This binder is a nanobody, a single antibody domain, and its target is a putative addiction module antidote protein from Parachlamydiaceae; the sequence shown may be only one domain of it.

Target sequence: MRKLQSYKEQLVERLKDSEYASAYLKACLDESFETNDIGVFQLAIRNVVEAHGGMTEISSKIDVNRESFYKSLSEKGNAKFFTLANAIKACGLEMDFHPIGV

Starting nanobody: QVQLQESGGGLVQPGGSLRLSCAASGDTSSIIIMGWYRQSPGKQRELVATITSRGYTFHVYSVKGRFTISRENAKNAWYLQMNSLKPEDTGVYYCHALFRDGSSSWGQGTQVTVSS

Modelled complex:
Amino acid sequence: MRKLQSYKEQLVERLKDSEYASAYLKACLDESFETNDIGVFQLAIRNVVEAHGGMTEISSKIDVNRESFYKSLSEKGNAKFFTLANAIKACGLEMDFHPIGV
Amino acid sequence: QVQLQESGGGLVQPGGSLRLSCAASGDTSSIIIMGWYRQSPGKQRELVATITSRGYTFHVYSVKGRFTISRENAKNAWYLQMNSLKPEDTGVYYCHALFRDGSSSWGQGTQVTVSS
Repeated sequence: MRKLQSYKEQLVERLKDSEYASAYLKACLDESFETNDIGVFQLAIRNVVEAHGGMTEISSKIDVNRESFYKSLSEKGNAKFFTLANAIKACGLEMDFHPIGV
Repeated sequence: QVQLQESGGGLVQPGGSLRLSCAASGDTSSIIIMGWYRQSPGKQRELVATITSRGYTFHVYSVKGRFTISRENAKNAWYLQMNSLKPEDTGVYYCHALFRDGSSSWGQGTQVTVSS
């Protein structure tokens, strides 16, 4: 039986489900656009990275410095788009585009 | 914090329909995902469907095409339309909200029984 965990730990556990992680990233990207704050999306990717292997494994897969990667995925970070996209792909997810419906 | 209350459960025959409602009270502005979960007798609680704040939906394979998650424009209520119900859909249905800070809230559950 699972013992009590912090809200962050509970979120990370739920994000191990790839369908939930996809919904989570979509929701946080939308929030970033509505608030004009990319930090929301960057922090969301950091949480998904923690659920799908952790900072050390994922930064190694995409060949970036772990500490720089961690800082870039913070609320105040300045991650480059290619870094964000590679992190998402390394977590087993992909970005996709759909026409705005009529 | 936010309190969630389900309604609309009940007894229905196979092939029938039910509409579950989740009413949220309190400050709902930080909700980023609404979900419906269910717990069948002897099983763990499992995800059924999600809807994001912008309206993107996901339904698990076993209910895809039969269940539809939706939300009210005012964003105070969320729904699960359940069509073509089967005995295996029997269980307690819970609404769930994920907040921006990673915390969540659960409803108390509503019983759905699909039986002849």

Residues are numbered sequentially along each chain. Every structure here is a model, and whether a change helps or hurts binding is a computed prediction that no experiment has checked.

In the starting model, the nanobody lies mostly against helices of the target. From its first loop, binder I32 touches target Y24 and A27, while I33 sits against Y20, A23 and Y24. In the second loop, T50 meets Y20, T52 meets A23 and A27, F58 rests on E19, and R54 forms a salt bridge with D30. The third loop places L98 among L11, Y20 and Y24, H96 on R14 and S103 on Y7, and R100 forms a second salt bridge, with E31. The target thus offers a greasy strip of alanines, tyrosines and a leucine, flanked by charged residues. This design is the first current lead.

The first mutant carries two changes in the third loop, H to Y at position 96 and R to H at position 100. Together they are predicted to be strongly deleterious, and the starting design remains the current lead. H96 had rested on target R14 and R100 had paired with target E31; in the mutant, the model no longer places either residue reliably. Histidine is a weaker positive partner for an acid than arginine, which may contribute, but the pair cannot be separated.

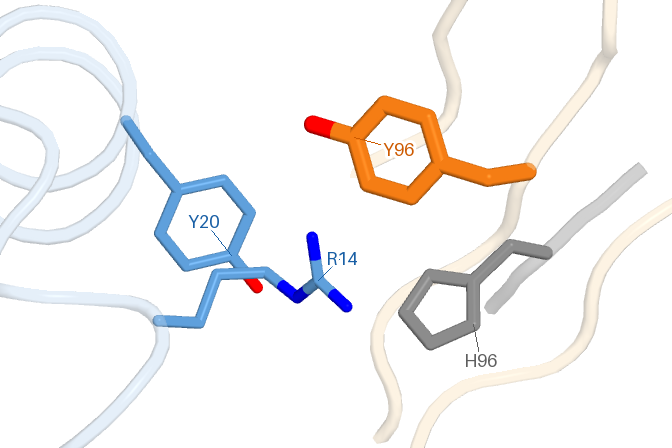
Close-up of H96Y, with the old side chain in gray, the new one in orange, and target residues R14 and Y20 in blue. Each close-up shows one of several predicted models, with close polar atoms joined by dashes; the text goes by what most predictions agree on, which may be fewer bonds.

Next comes a single change, L to I at position 98. It is predicted to be strongly deleterious, so the current lead stays. L98 reaches target L11, Y20 and Y24, and the mutant has no trustworthy placement against them. Both side chains are greasy and equal in size, so the difference probably lies in shape: isoleucine branches closer to the backbone and may not fill the same space.

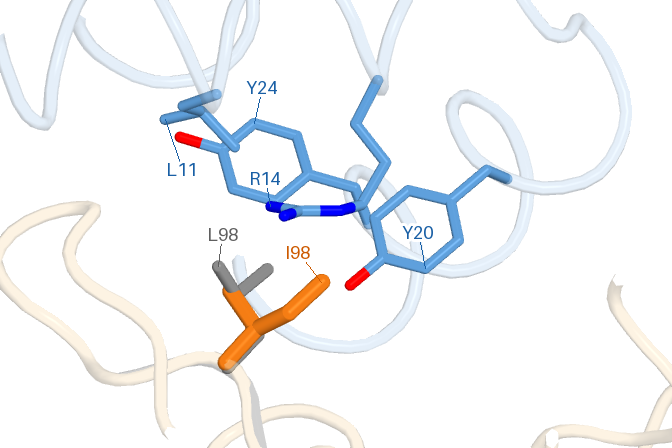
Close-up of L98I, laid onto the earlier design's pose, with target residues L11, R14, Y20 and Y24.

In the second loop, the following mutant has R to Q at position 54. The change is predicted to be neutral, and the current lead is kept. R54 made a salt bridge with target D30; Q54 still touches D30 and gains a hydrogen bond to E34, while binder I33 also reaches A27. The new polar contact may offset the lost charge pairing, which would suggest that this acidic patch accepts more than a positive charge.

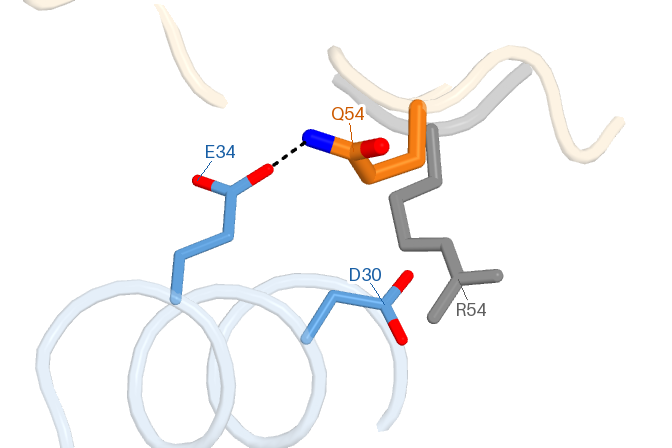
Close-up of R54Q, with target residues D30 and E34.

The next mutant combines three third-loop changes: H to Y at position 96, R to Y at position 100 and S to I at position 103. The prediction is strongly deleterious, and the current lead is unchanged. The old side chains met target R14, E31 and Y7 respectively, and none of the replacements has a dependable position. Tyrosine cannot supply the positive charge that R100 offers E31, a plausible part of the loss, though the other two changes may share in it.

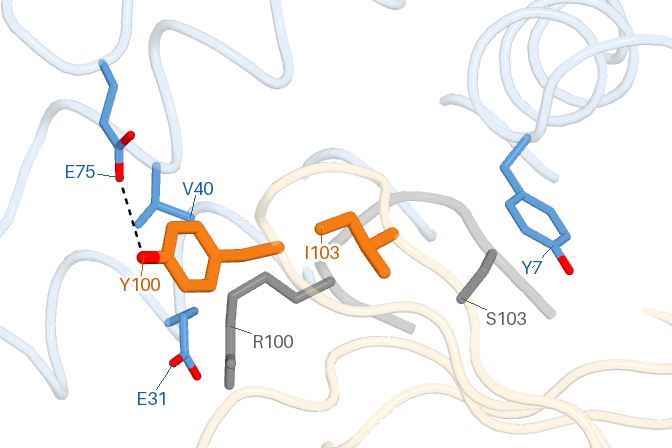
Close-up of R100Y and S103I, with target residues Y7, E31, V40 and E75.

Moving to the first loop, a mutant takes I to Y at both position 32 and position 33. This double change is predicted to be strongly deleterious, and the current lead holds. The isoleucines lie over target Y24 and A27, and over Y20, A23 and Y24; the modelled tyrosines find no settled arrangement there. Two larger side chains, each with a polar hydroxyl, may be too much for this greasy strip, but which one matters more is unknown.

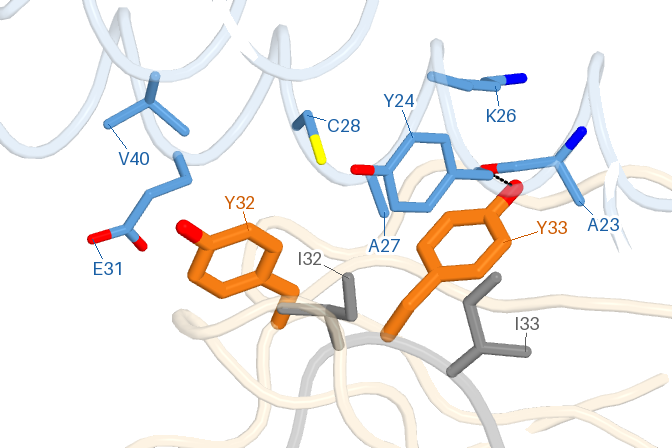
Close-up of I33Y and I32Y, with target residues A23, Y24, K26, A27, C28, E31 and V40.

Another triple mutant has F to Y at position 58, L to I at position 98 and R to H at position 100. It is predicted to be strongly deleterious, leaving the current lead in place. F58 had touched target E19, L98 the greasy group of L11, Y20 and Y24, and R100 the acid E31. All three contacts become uncertain. L98I already gave this outcome alone, so it could account for the loss here, while the other two changes cannot be judged.

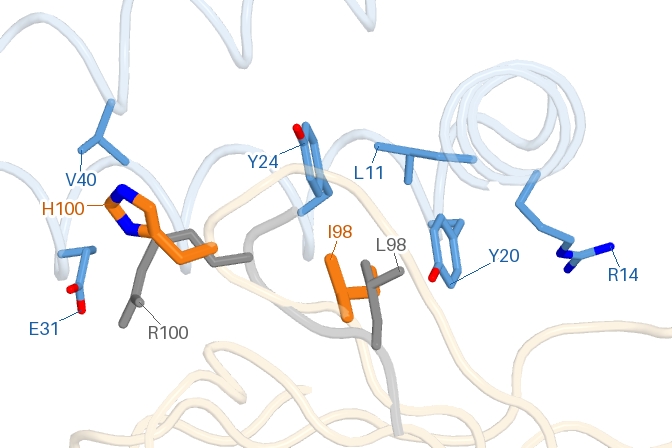
Close-up of L98I and R100H, with target residues L11, R14, Y20, Y24, E31 and V40.

Two third-loop changes follow, H to M at position 96 and G to F at position 102. The pair is predicted to be strongly deleterious and is not carried forward. H96 rests on target R14, while G102 only grazes Y7 and L11; afterwards the model is unsure where either residue belongs. Going from glycine to phenylalanine adds a great deal of bulk, which may crowd this spot, although the methionine could be equally to blame.

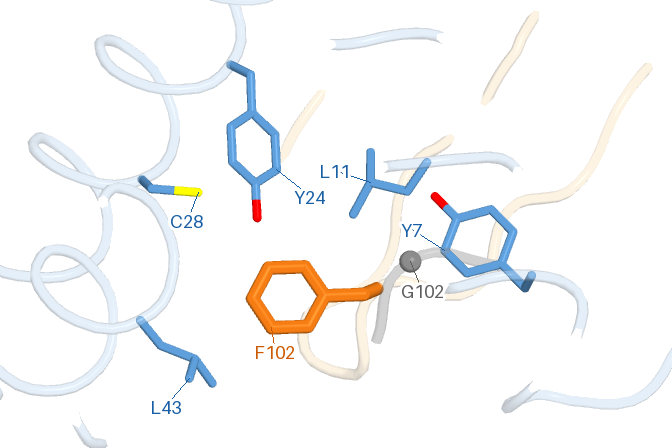
Close-up of G102F, with target residues Y7, L11, Y24, C28 and L43.

The next mutant spans all three loops, with I to F at position 33, T to H at position 52 and G to L at position 102. Its predicted effect is strongly deleterious, and the current lead stands. I33 and T52 sit on the alanine side of the target's strip, at A23 and A27, with I33 also touching Y20 and Y24, and G102 lies lightly near Y7 and L11. All three replacements are larger, so crowding is a reasonable suspicion, but no single culprit can be named.

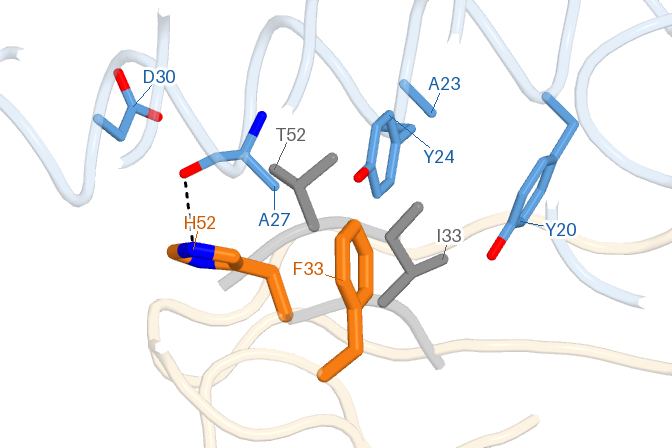
Close-up of I33F and T52H, with target residues Y20, A23, Y24, A27 and D30.

Aromatic residues now replace two greasy ones: I to Y at position 33 and L to F at position 98. The mutant is predicted to be strongly deleterious, so the current lead remains. I33 and L98 both touch target Y20 and Y24, with I33 also on A23 and L98 on L11. Neither new ring is placed with confidence. Their extra size may not fit between these neighbors, though the test does not show which ring is the problem.

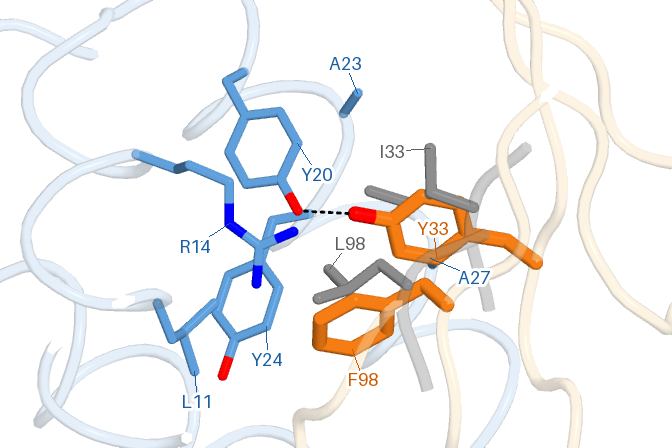
Close-up of I33Y and L98F, with target residues L11, R14, Y20, A23, Y24 and A27.

At position 58, F to Y is now tried alone. It is predicted to be neutral and is not carried forward. Y58 keeps the contact with target E19 and adds a hydrogen bond to it, while binder I32 loses its touch on Y24. The added hydroxyl lets the ring bond to the acid, and that gain may be balanced by the loss in the first loop.

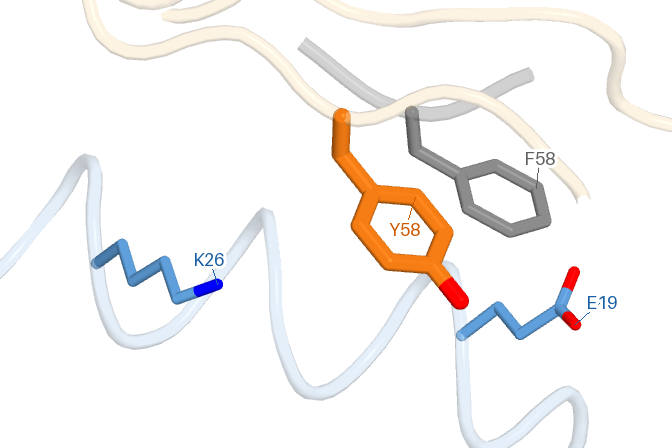
Close-up of F58Y, with target residues E19 and K26.

A single first-loop change comes next, I to L at position 33. This one is predicted to be strongly beneficial and becomes the current lead. L33 keeps target Y20 and A23 but exchanges Y24 for A27. Around it, L47 and V60 now reach E19 and T50 moves from Y20 to A23, while I32 loses Y24 and T52 loses A23. Size and greasiness are unchanged, so leucine's different shape may let the nanobody settle better; the contact list alone does not explain so large a gain.

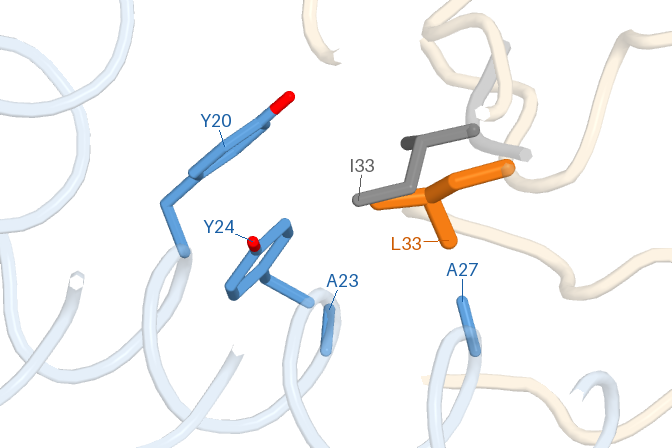
Close-up of I33L, with target residues Y20, A23, Y24 and A27.

From this new lead, a mutant takes F to Y at position 58, L to S at position 98 and D to L at position 101. The prediction is strongly deleterious, and the L33 design remains the current lead. Y58 again bonds to target E19, but S98 exchanges the greasy contact with Y24 for a hydrogen bond to Y20, and L101 holds no steady contact where D101 had grazed Y7. Losing a greasy side chain at position 98 is a likely contributor, though the three changes arrive together.

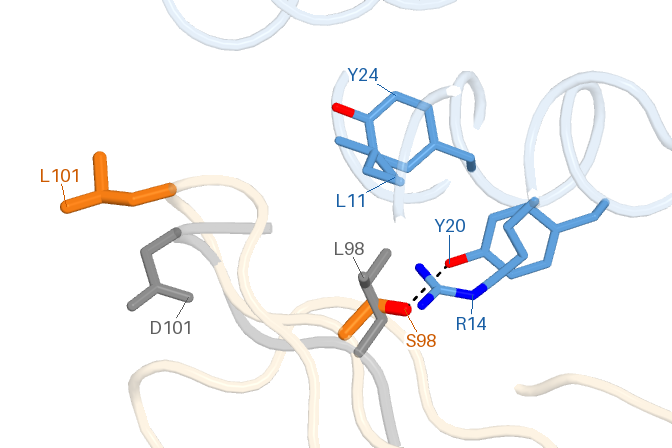
Close-up of L98S and D101L, with target residues L11, R14, Y20 and Y24.

Three changes come next: R to Y at position 54, Y to S at position 56 and G to E at position 102. The mutant is predicted to be beneficial and takes over as the current lead. Y54 touches target D30 and E34 and hydrogen-bonds to E31, S56 stays on K26, and E102 reaches L11 and bonds to N47. L33 regains Y24 and L98 regains L11, while I32 loses A27, V60 loses E19 and H96 loses Y20. The added polar bonds may help, but the credit cannot be divided.

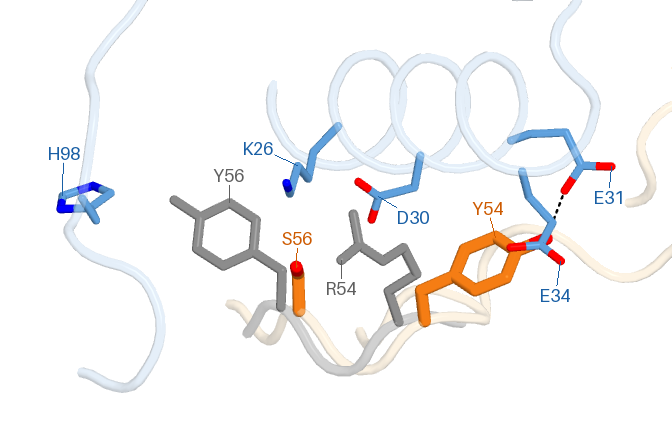
Close-up of R54Y and Y56S, with target residues K26, D30, E31, E34 and H98.

The following mutant has Y to D at position 54, S to L at position 56 and S to T at position 103. It is predicted to be strongly deleterious, and the current lead is retained. Y54 had faced three target acids, D30, E31 and E34, S56 had met K26, and S103 had met Y7; all these placements become unreliable. A negative aspartate among acids should be repelled, a likely part of the trouble, although the other changes are not cleared.

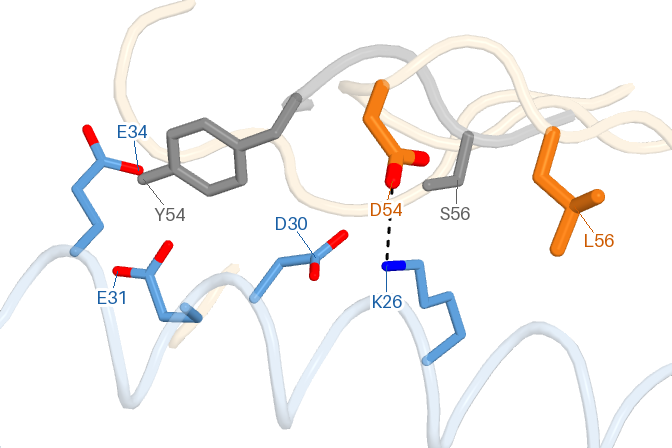
Close-up of Y54D and S56L, with target residues K26, D30, E31 and E34.

Now S becomes Q at position 104, late in the third loop. The change is predicted to be deleterious, and the current lead does not move. S104 only brushes target Y7 and R14, whereas Q104 hydrogen-bonds to R14. Meanwhile, H96 shifts from R14 to Y20, W106 moves onto R14, L33 loses Y24 and Y37 loses Y20. The larger side chain may disturb its neighbors, so that one new bond costs greasy contact elsewhere.

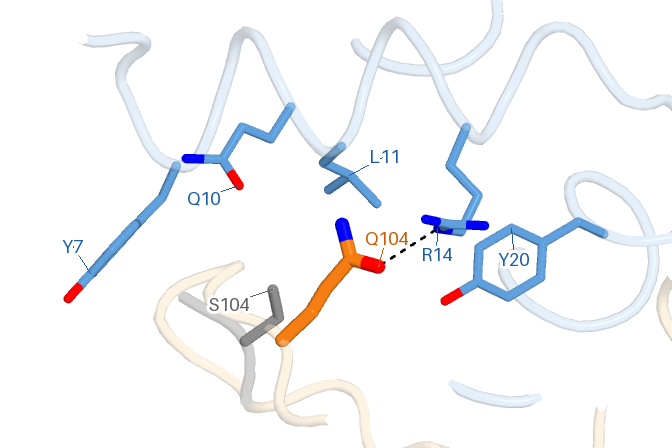
Close-up of S104Q, with target residues Y7, Q10, L11, R14 and Y20.

A single second-loop change takes S to Y at position 56, restoring the residue the starting design had there. It is predicted to be deleterious, and S56 stays in the current lead. Both side chains touch target K26. With Y56, H96 gains contact and a hydrogen bond with Y20, but L33 loses Y24 and T52 loses K26. Tyrosine's bulk may unsettle the surrounding fit, though the contacts give only a partial explanation.

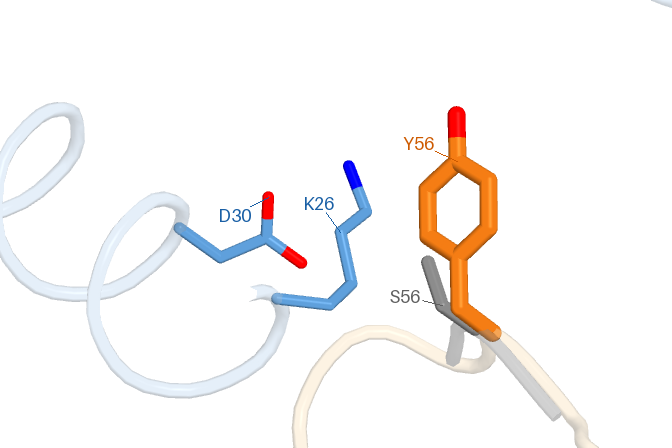
Close-up of S56Y, with target residues K26 and D30.

The last mutant pairs I to L at position 32 with F to N at position 58. Together they are predicted to be beneficial, and the mutant becomes the current lead. L32 rests on target A27 where I32 had touched E31, and N58 replaces F58's contact with E19 by a hydrogen bond. Y54 adds contact with E31 and V60 returns to E19, while L33 gives up A27, Y37 gives up Y20 and T52 gives up K26. A greasy residue on alanine and a polar one bonding to an acid are both sensible matches, but their shares are unknown.

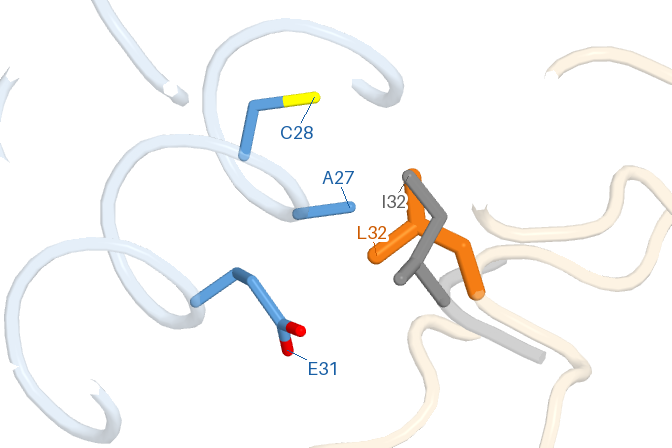
Close-up of I32L, with target residues A27, C28 and E31.

This last mutant is the best design overall, predicted to be far better than the starting one. It differs at six positions: L32, L33, Y54, S56, N58 and E102.

Final nanobody: QVQLQESGGGLVQPGGSLRLSCAASGDTSSILLMGWYRQSPGKQRELVATITSYGSTNHVYSVKGRFTISRENAKNAWYLQMNSLKPEDTGVYYCHALFRDESSSWGQGTQVTVSS

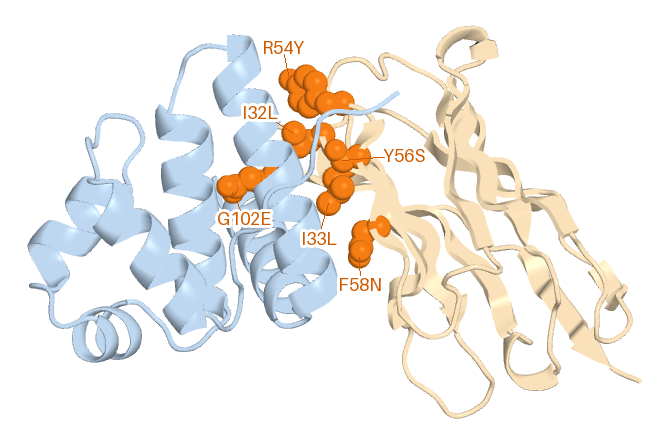
The whole final complex, with the target in pale blue, the binder in pale orange, and the side chains that differ from the start as orange spheres.

Taken together, the predictions favor a binder that lays compact greasy side chains along the target's strip of L11, Y20, A23, Y24 and A27. Leucine at position 33 has the clearest support, having been tested alone; the mutants with phenylalanine or tyrosine there all fail, but always alongside other changes. Leucine at position 98 is also worth keeping: isoleucine fails alone, and phenylalanine and serine fail in company. Leucine at position 32 looks suitable on A27, though it arrived with N58.

Around the strip, polarity and charge should match the target. Facing D30, E31 and E34, position 54 accepts arginine or glutamine about equally and does well with tyrosine in a combined mutant, while aspartate is best avoided. R100 pairs with E31 in the final model, and both mutants that replace it with histidine and the one with tyrosine fail, never in isolation. Near E19, position 58 tolerates phenylalanine or tyrosine, and asparagine belongs to the best design. E102 bonds to N47 and comes from a successful trio, whereas phenylalanine and leucine there appear only in failures.

Small residues are favored at two edges. Serine beats tyrosine at position 56 beside K26, and serine beats glutamine at position 104 near R14, each in a single-change test. H96 on R14 and S103 on Y7 are safest left alone, since every mutant that alters them fails, though always with other changes present. The broader caution is that a new hydrogen bond does not guarantee a better prediction: Q104 gains one and still loses ground, apparently because the greasy contacts around it suffer.